Client: My target is a NUDIX hydrolase from Actinomycetes, possibly one domain of it: MATPDFVRELRTQVGSQLLFLPGVTALVFDDRGRLLLNRRSDTGNWAVLGGIVEPGEQPADAAAREVLEETGVRVAVERLVAVLTSEEVNYPNGDLAQFLSVVFRCRAVSGEARVADDESLEVGWFALDALPKLSERSLAVIACAAGDGPAWFRAPLS

The starting design is a 63-residue minibinder: SYYDFYFDDDYVDDAYDFHDTEAGYRAYLARLRRLYERLRAAGYGPELAVIMAQIRRIERKLQ

Here is the predicted structure of the unmutated complex.
């Protein structure tokens, strides 16, 4: 899958310096409470779904679009789960990025989960007590999504 | 794509160092235990079941 056009254009202007980009994570649940994950083709690891918000796009629309593009699943975006800034990412080509991450809980409405682009080796539904290895941050936002509390954010330092 | 992958928090924490070895699972377990305690201190309760289930799964894998 190609890097978003606006990111490619920015890189032609600024090279590898740090870009601060808008991102979304989509925590997609089916009616049995299973979570949709994809296994990344570049790392072989399971991950939550997400992507970059494009210019002119609302974050909830980006979340739904990314899920549909990667898995063929159509979702209803139900609520905001968390807002956070990611760690800095140093890509293998030397590019630096950091993301404002907006995390949504989504409900699967239609479509059968399948590999729908070349970014995934597998797509699958996982019970929350049988998740594959996931990052601590992914598990933290999944835990927030499983509850009914308000959206999480870190209290400001003071 | 490249940027879509790096947007995922999993990549930042362990994308290139995630190994199916005893040492890899022990490092992961230590991280999960720290996460559990941070969320517990922040007042989370029933939500921690997701984290505890993962901890117990990894513990069984190491025994």
């Amino acid at each position: 899958m190609a890097t978003p056009d606006f990111v490619r254009e920015l890189r032609t202007q600024v090279g590898s310096q740090l870009l601060f980009l808008p991102g979304v994570t989509a925590l997609v649940f089916d009616d049995r409470g299973r979570l949709l994950l994809n296994r990344r083709s570049d790392t072989g690891n399971w991950a939550v779904l997400g992507g970059i918000v494009e210019p002119g796009e609302q974050p909830a629309d980006a979340a739904a679009r990314e899920v549909l593009e990667e898995t063929g699943v159509r979702v209803a975006v139900e609520r905001l789960v968390a807002v956070l800034t990611s760690e800095e990412v140093n890509y293998p080509n030397g590019d630096l990025a950091q993301f404002l991450s907006v995390v949504f809980r989504c409900r699967a409405v239609s479509g059968e989960a399948r590999v729908a682009d070349d970014e995934s080796l597998e797509v699958g539904w996982f019970a929350l007590d049988a998740l594959p290895k996931l990052s601590e941050r992914s598990l933290a936002v999944i835990a927030c999504a499983a509850g009914d509390g308000p959206a999480w954010f870190r209290a400001p330092l003071s | 794509s490249y940027y879509d992958f790096y947007f995922d928090d999993d990549y930042v924490d362990d994308a290139y160092d995630f190994h199916d070895t005893e040492a890899g699972y022990r490092a992961y377990l230590a991280r999960l235990r720290r996460l559990y305690e941070r969320l517990r201190a922040a007042g989370y309760g029933p939500e921690l079941a997701v984290i505890m289930a993962q901890i117990r799964r990894i513990e069984r894998k190491l025994q």

How does it sit?

Consultant: All structures and binding effects here are computed predictions, not laboratory measurements. The binder's two helices lie against the target from Leu128 to Gly147. Binder Tyr28 rests on target Lys133 and Leu134, while binder Leu35, Leu39 and Ile51 cover the target helix bearing Glu136, Leu139 and Ala140. The binder's long N-terminal loop, rich in aromatic and acidic residues, reaches across the target's strands around Tyr91 and Phe99.

Client: What is the expected effect of p.Asp10Thr/p.Val50Gly/p.Gln54Ala on binding?

Consultant: It is expected to diminish binding, so the starting design remains the parent. Binder Asp10 hydrogen-bonds to target Ser135 and Ser138, binder Val50 touches target Leu128, and binder Gln54 bonds to the backbone of target Pro132. The new design cannot be placed reliably. Losing those contacts could matter, as could putting flexible glycine in a helix.

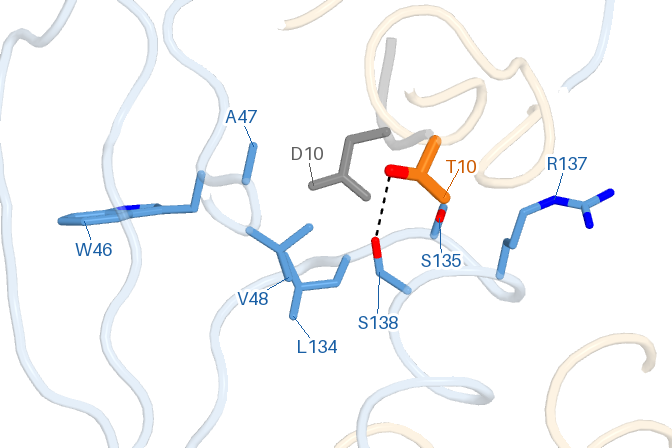
Binder edit p.Asp10Thr, with the old side chain gray, the new one orange, and target residues including Ser135, Arg137 and Ser138 blue. Only one of the repeated predictions is pictured each time, with dashes for its possible hydrogen bonds; the text follows the consensus of the predictions, so the two can differ.

Client: Does p.Phe18Tyr disrupt association with the target?

Consultant: No, predicted association is essentially unaffected, and the parent stays. Binder Phe18 lies against target Asn45 and Lys133, whereas tyrosine only grazes that lysine. The added hydroxyl appears to offer nothing useful.

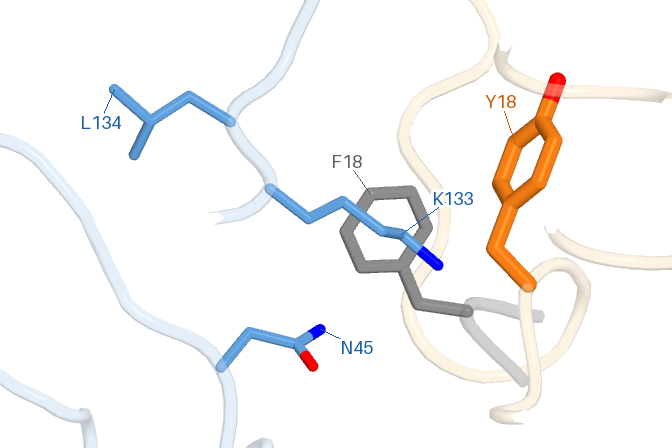
Binder edit p.Phe18Tyr with target Asn45, Lys133 and Leu134.

Client: Does p.Asp14Leu/p.Leu35Arg give better affinity than the parent has?

Consultant: No, predicted affinity is poorer, and no dependable placement emerges. Binder Asp14, in the loop, has no lasting contact, but binder Leu35, in the first helix, sits against target Glu136 and Ala140. I suspect arginine fits that spot badly despite the nearby acid, though the edits are not separated.

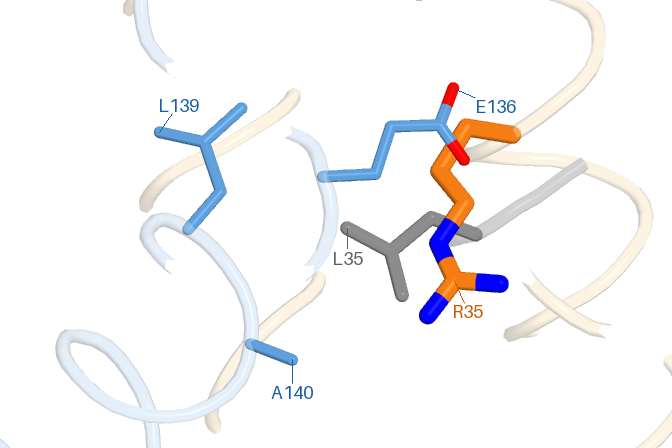
Binder edit p.Leu35Arg with target Glu136, Leu139 and Ala140.

Client: Evaluate the effect of p.Tyr2Ser/p.Phe5Tyr on affinity.

Consultant: There is no discernible effect on predicted affinity, so neither edit is kept. Binder Ser2 gives up tyrosine's contacts with target Tyr91 and Asn93. The binder shifts, and its residue 5 leaves target Arg40 and Asp42 for Tyr91, Asn93 and Asp95. One aromatic ring may be standing in for another.

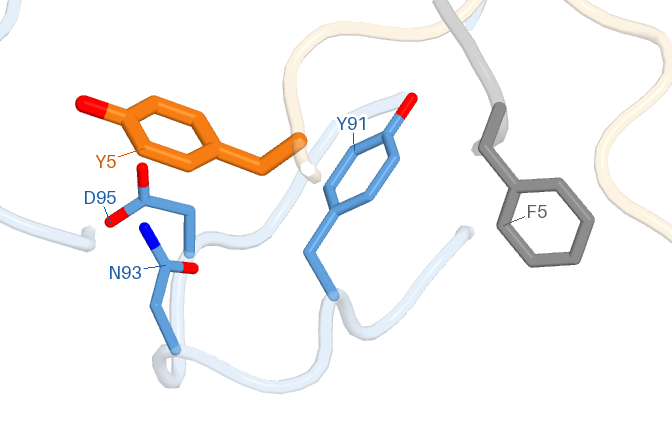
Binder edit p.Phe5Tyr with target Tyr91, Asn93 and Asp95, the old binder overlaid on the new pose.

Client: Consider p.Asp14Gly/p.Tyr25Asn. Does it raise, lower or preserve binding?

Consultant: It raises predicted binding, and this design becomes the parent. In the first helix, binder Tyr25 only brushes target Lys133, whereas the smaller asparagine hydrogen-bonds to it. Binder residue 14 has no steady contact either way. The new bond is a plausible cause, although both edits arrive together and other contacts change too.

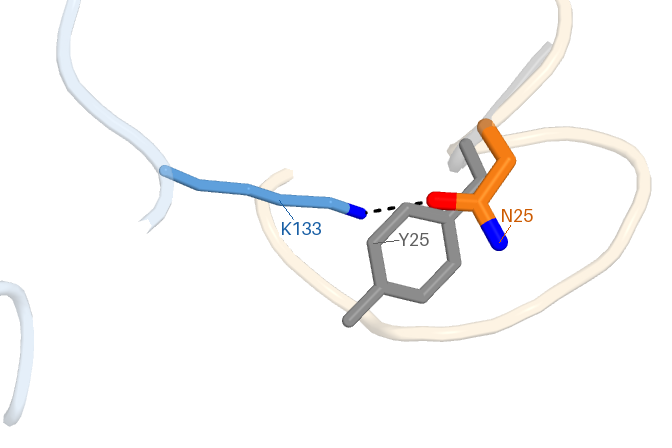
Binder edit p.Tyr25Asn with target Lys133.

Client: Could p.Tyr6Phe/p.Tyr11Ser/p.Asp13Arg cost the binder some grip?

Consultant: No, the modelled grip stays about as before, and the parent stands. Binder residue 6 goes from glancing contacts to nestling against target Gly23, Val24, Gly51 and Phe99. Binder Ser11 loses tyrosine's hydrogen bond to target Asp42 and its contact with target Tyr91 and Pro92, while binder residue 13 remains unengaged. Gain and loss may cancel.

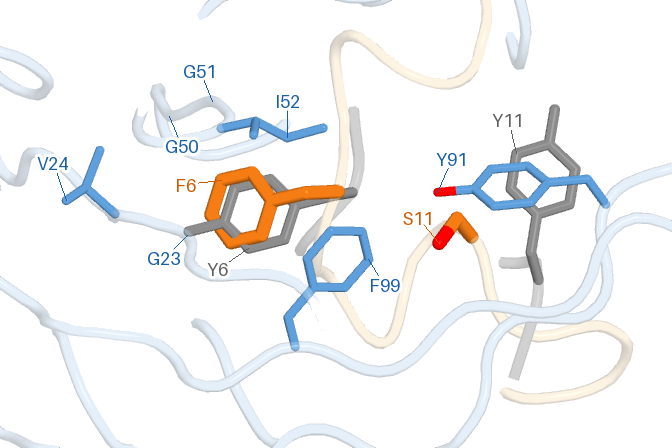
Binder edits p.Tyr6Phe/p.Tyr11Ser with target Gly23, Val24, Gly51, Tyr91 and Phe99.

Client: In short, what should I expect from p.Leu35Asn?

Consultant: It is expected to diminish binding greatly. Binder Leu35 leans on target Glu136, near Leu139 and Ala140, and with asparagine the binder finds no convincing position. This lone edit suggests that the patch needs a nonpolar side chain, which a polar amide cannot replace.

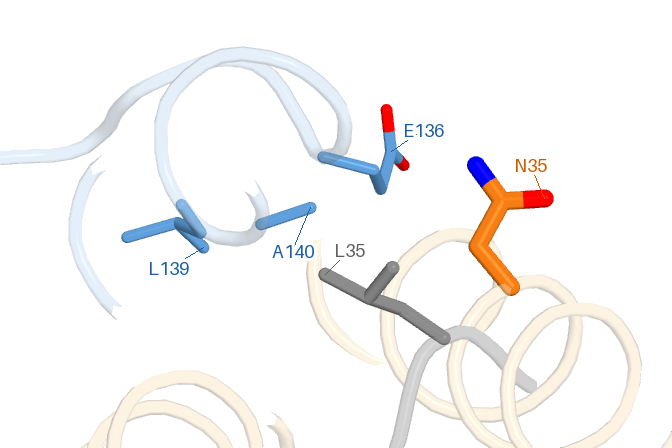
Binder edit p.Leu35Asn with target Glu136, Leu139 and Ala140.

Client: Does p.Leu32Phe/p.Val50Ala disrupt association?

Consultant: Yes, predicted association is severely disrupted, leaving the placement uncertain. In the parent, binder Leu32 skims target Leu139, and binder Val50, in the second helix, meets target Leu128, Ile142 and Ala143. Phenylalanine may crowd the first site, or alanine may underfill the second.

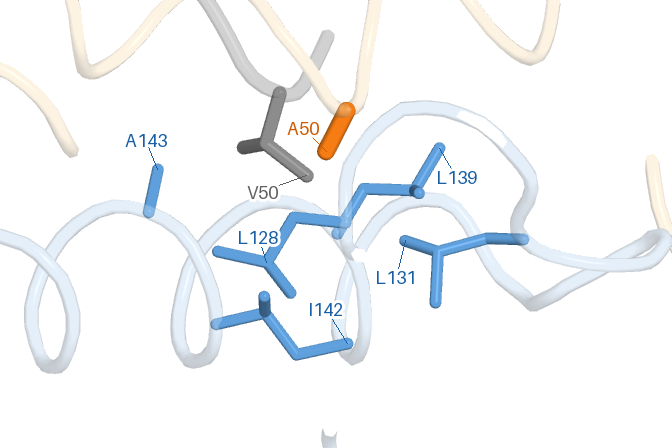
Binder edit p.Val50Ala with target Leu128, Ile142 and Ala143.

Client: Does p.Phe5Ser/p.Asp20Ala/p.Arg57Lys improve on the parent's affinity?

Consultant: No, computed affinity is poorer. All three original residues touch the target only lightly. In the shifted binder, Ser5 still only grazes the target around Arg40, and binder Ala20 loses a faint contact with target Lys133. Binder Lys57 even gains a hydrogen bond to the backbone of target Leu131, though binder His19 loses its bond to target Lys133. These mixed changes give no clear explanation.

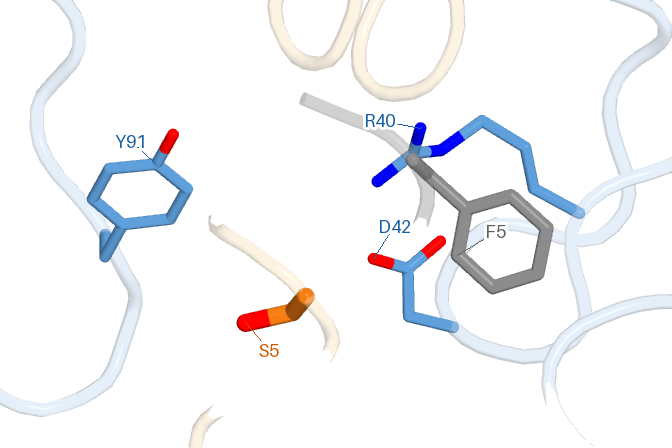
Binder edit p.Phe5Ser with target Arg40, Asp42 and Tyr91, the old binder overlaid on the new pose.

Client: How do you assess the effect of p.Leu35Ile on affinity?

Consultant: Predicted affinity decreases. Binder Leu35 rests on target Glu136, while the isoleucine design has no trustworthy placement. Isoleucine is just as large and also nonpolar, but branches nearer the backbone, so shape probably matters here as well.

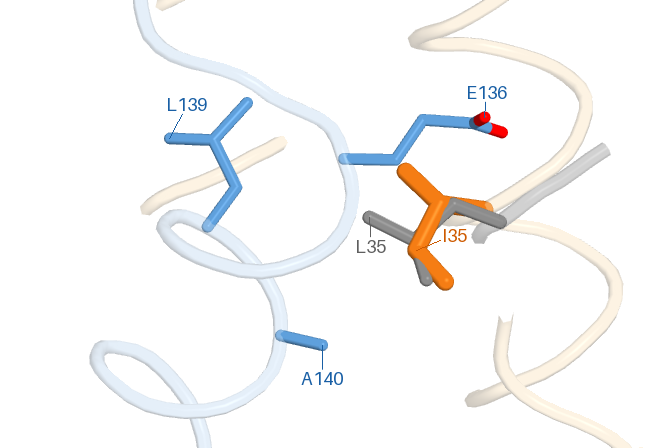
Binder edit p.Leu35Ile with target Glu136, Leu139 and Ala140.

Client: Does p.Asp4Tyr/p.Tyr44Phe raise, lower or preserve binding?

Consultant: It raises modelled binding, and both edits join the parent. Replacing binder Asp4 removes a negative charge near target Glu119. As the binder shifts, that position trades a hydrogen bond to target Met1 for one from its own backbone to target Thr3. Binder Phe44 keeps tyrosine's contacts with target Cys144 and Trp152 and adds Ala143. Less repulsion or a better nonpolar fit could each contribute.

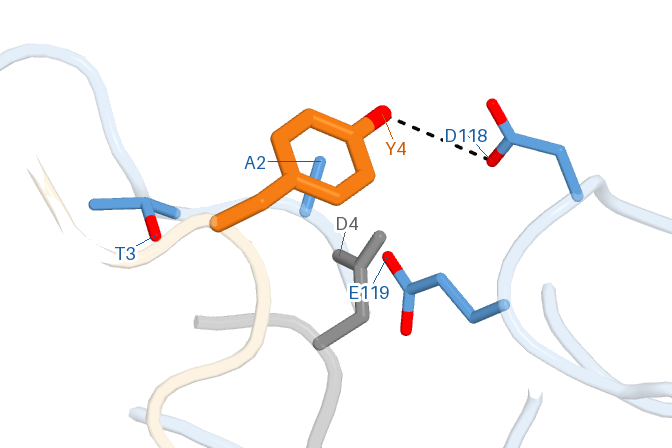
Binder edit p.Asp4Tyr with target Thr3 and Glu119, the old binder overlaid on the new pose.

Client: Could p.Tyr6Asn/p.Phe18Leu/p.Tyr28Arg loosen the grip?

Consultant: Yes, the predicted grip loosens. In this parent, binder Tyr6 lies among target residues including Leu21, Ile52 and Phe99, and hydrogen-bonds to target Arg11 and Asp95. In the repositioned binder, asparagine meets only target Val89. Binder Leu18 loses target Asn45 and hardly reaches Lys133. Binder Arg28 keeps the bond to the backbone of target Leu134 but no longer rests against it. Lost aromatic surface is a likely cause, though no single edit can be blamed.

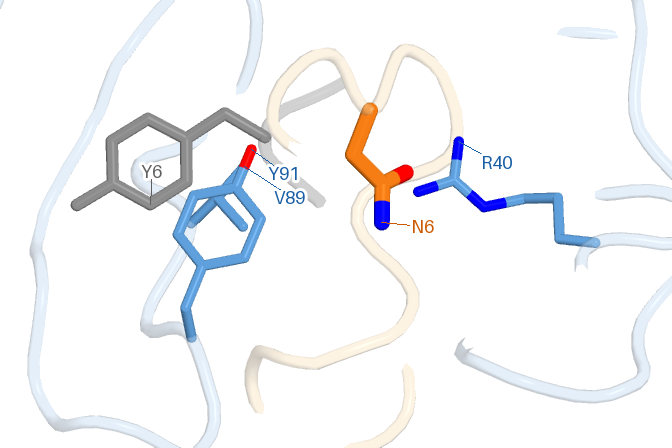
Binder edit p.Tyr6Asn with target Arg40, Val89 and Tyr91, the old binder overlaid on the new pose.

Client: What is the expected effect of p.Gly14Asp?

Consultant: It is expected to have essentially no effect on binding, so glycine stays. Neither residue holds a steady target contact at this loop position. That hints that binder Asn25 accounts for the earlier paired gain, although the parent now differs.

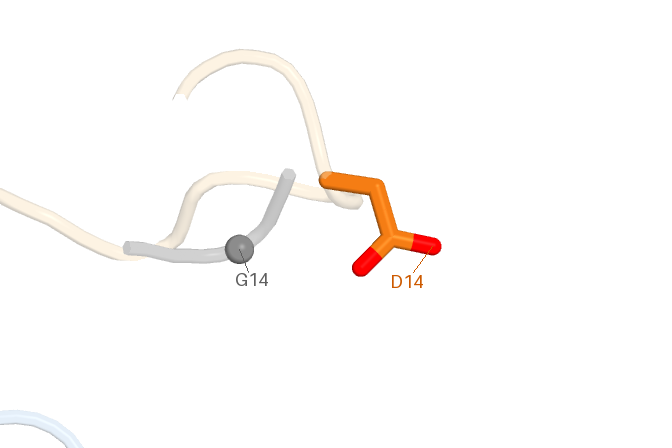
Binder edit p.Gly14Asp, the old binder overlaid on the new pose, with no target residue close enough to draw.

Client: Does p.Asp17Tyr disrupt association?

Consultant: No, association is predicted to improve, making this the parent. Binder Asp17 merely brushes target Lys133, whereas binder Tyr17 hydrogen-bonds to it through its own backbone. Binder Asp10 also regains a bond to target Ser135. The benefit may come from how the loop settles, rather than from a direct contact by the ring.

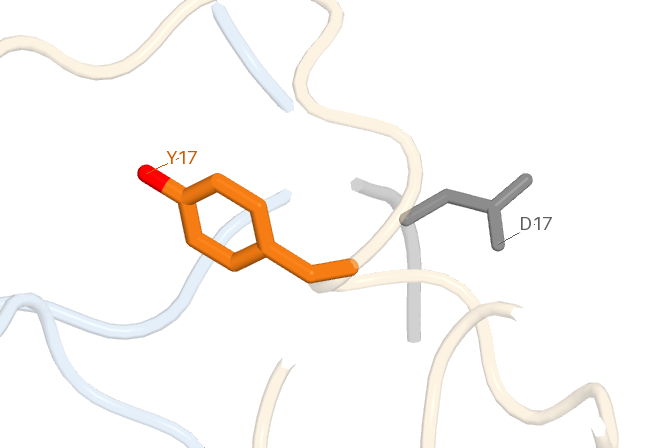
Binder edit p.Asp17Tyr, the old binder overlaid on the new pose, with no target residue drawn.

Client: Does p.Tyr4Asp/p.Phe5Tyr/p.Ile58Leu give better affinity than the parent?

Consultant: No, predicted affinity is about equal, and the parent is retained. The binder shifts so that its Tyr5 leaves the target's Arg40 and Asp42 region and takes over binder Tyr4's hydrogen bonds to target Asn93 and Asp95. Binder Asp4 forms a salt bridge with target Arg8, and binder Leu58 loses a slight touch on target Lys133. The loop seems to compensate by swapping partners.

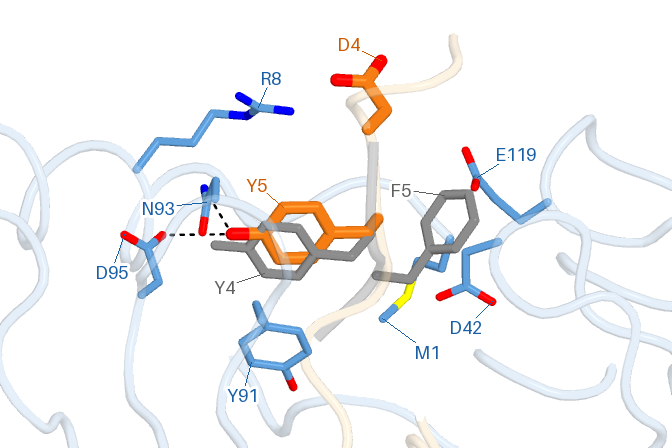
Binder edits p.Tyr4Asp/p.Phe5Tyr with target Arg8, Asp42, Tyr91, Asn93 and Asp95.

Client: Evaluate what p.Asp13Pro/p.Leu35Arg/p.Glu47Asn does to affinity.

Consultant: Computed affinity decreases sharply, with no reliable bound arrangement. In the parent, binder Leu35 covers target Glu136 and Leu139, binder Glu47 meets target Ala143, and binder Asp13 grazes target Thr43 and Pro92. Losing the leucine is the leading suspect, given its other replacements, but rigid proline or the new asparagine may add to the cost.

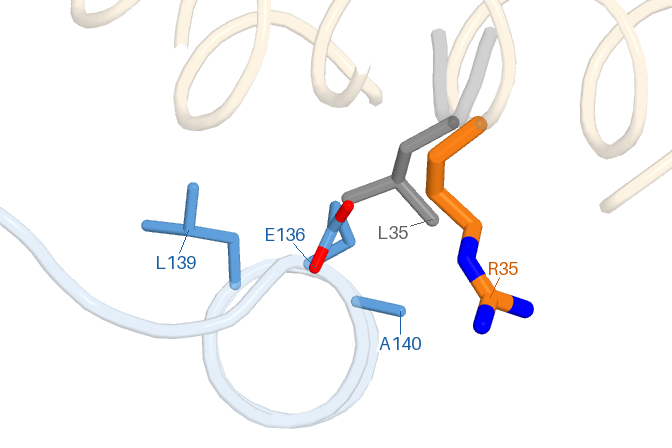
Binder edit p.Leu35Arg with target Glu136, Leu139 and Ala140.

Client: Consider p.Phe5Tyr/p.Phe7Tyr/p.Leu32Ile. Is binding raised, lowered or preserved?

Consultant: Predicted binding is raised, and all three edits are kept. Binder Ile32 settles against target Leu139, which leucine only skims. Binder Tyr5 still touches target Asp42 but loses backbone hydrogen bonds, and binder residue 7 leaves target Arg40 and Glu119 for faint contact with Tyr91 and Phe99. Closer nonpolar packing between the helices may explain the gain, but no design isolates it.

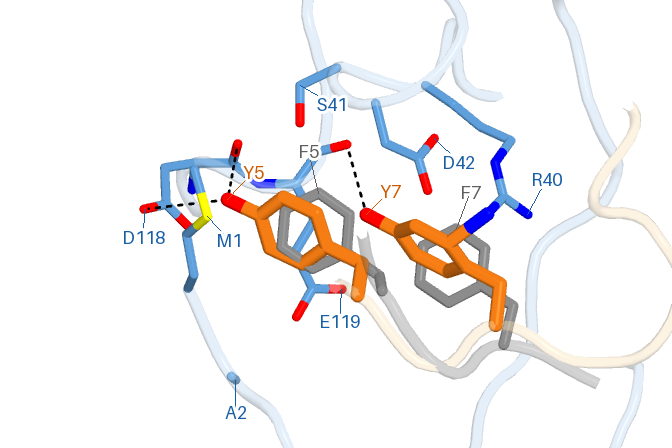
Binder edits p.Phe5Tyr/p.Phe7Tyr with target Arg40, Asp42 and Glu119.

Client: Which design is best overall?

Consultant: That one, which is predicted to bind far better than the start, with a confidently modelled interface: SYYYYYYDDDYVDGAYYFHDTEAGNRAYLARIRRLYERLRAAGFGPELAVIMAQIRRIERKLQ

It carries p.Asp4Tyr/p.Phe5Tyr/p.Phe7Tyr/p.Asp14Gly/p.Asp17Tyr/p.Tyr25Asn/p.Leu32Ile/p.Tyr44Phe.

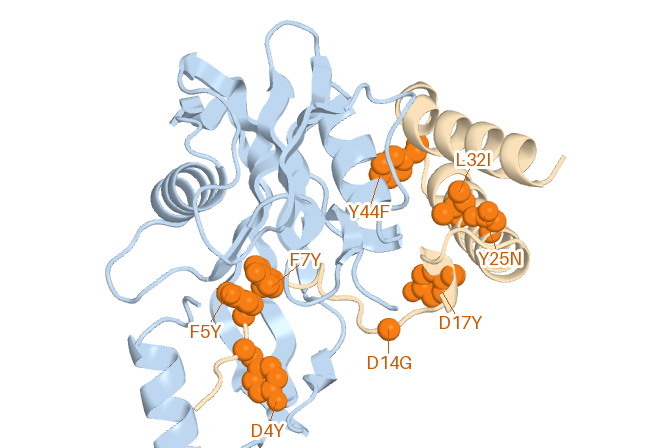
The whole complex, with the target pale blue, the binder pale orange, and side chains that differ from the start as orange spheres.

Client: What does this target want from a binder?

Consultant: The predictions favor well-fitted nonpolar side chains against the target helix from Glu136 to Cys144. Binder Leu35 has the clearest support, while binder Ile32, Phe44 and Val50 are supported only through combined edits.

They also favor hydrogen bonds along target Leu131 to Ser138, supplied by the binder's acidic Asp10, its polar Asn25, Tyr28, Gln54 and Arg57, and its backbone at Tyr17 and His19. Aromatic rings at binder positions 18 and 28 cover target Lys133 and Leu134. The binder's first few residues are more forgiving, apparently because their rings can exchange partners.

The predictions argue against asparagine, isoleucine and probably arginine at binder position 35. More tentatively, avoid shrinking binder Val50, enlarging binder residue 32, or stripping the aromatics at binder positions 6, 18 and 28 together.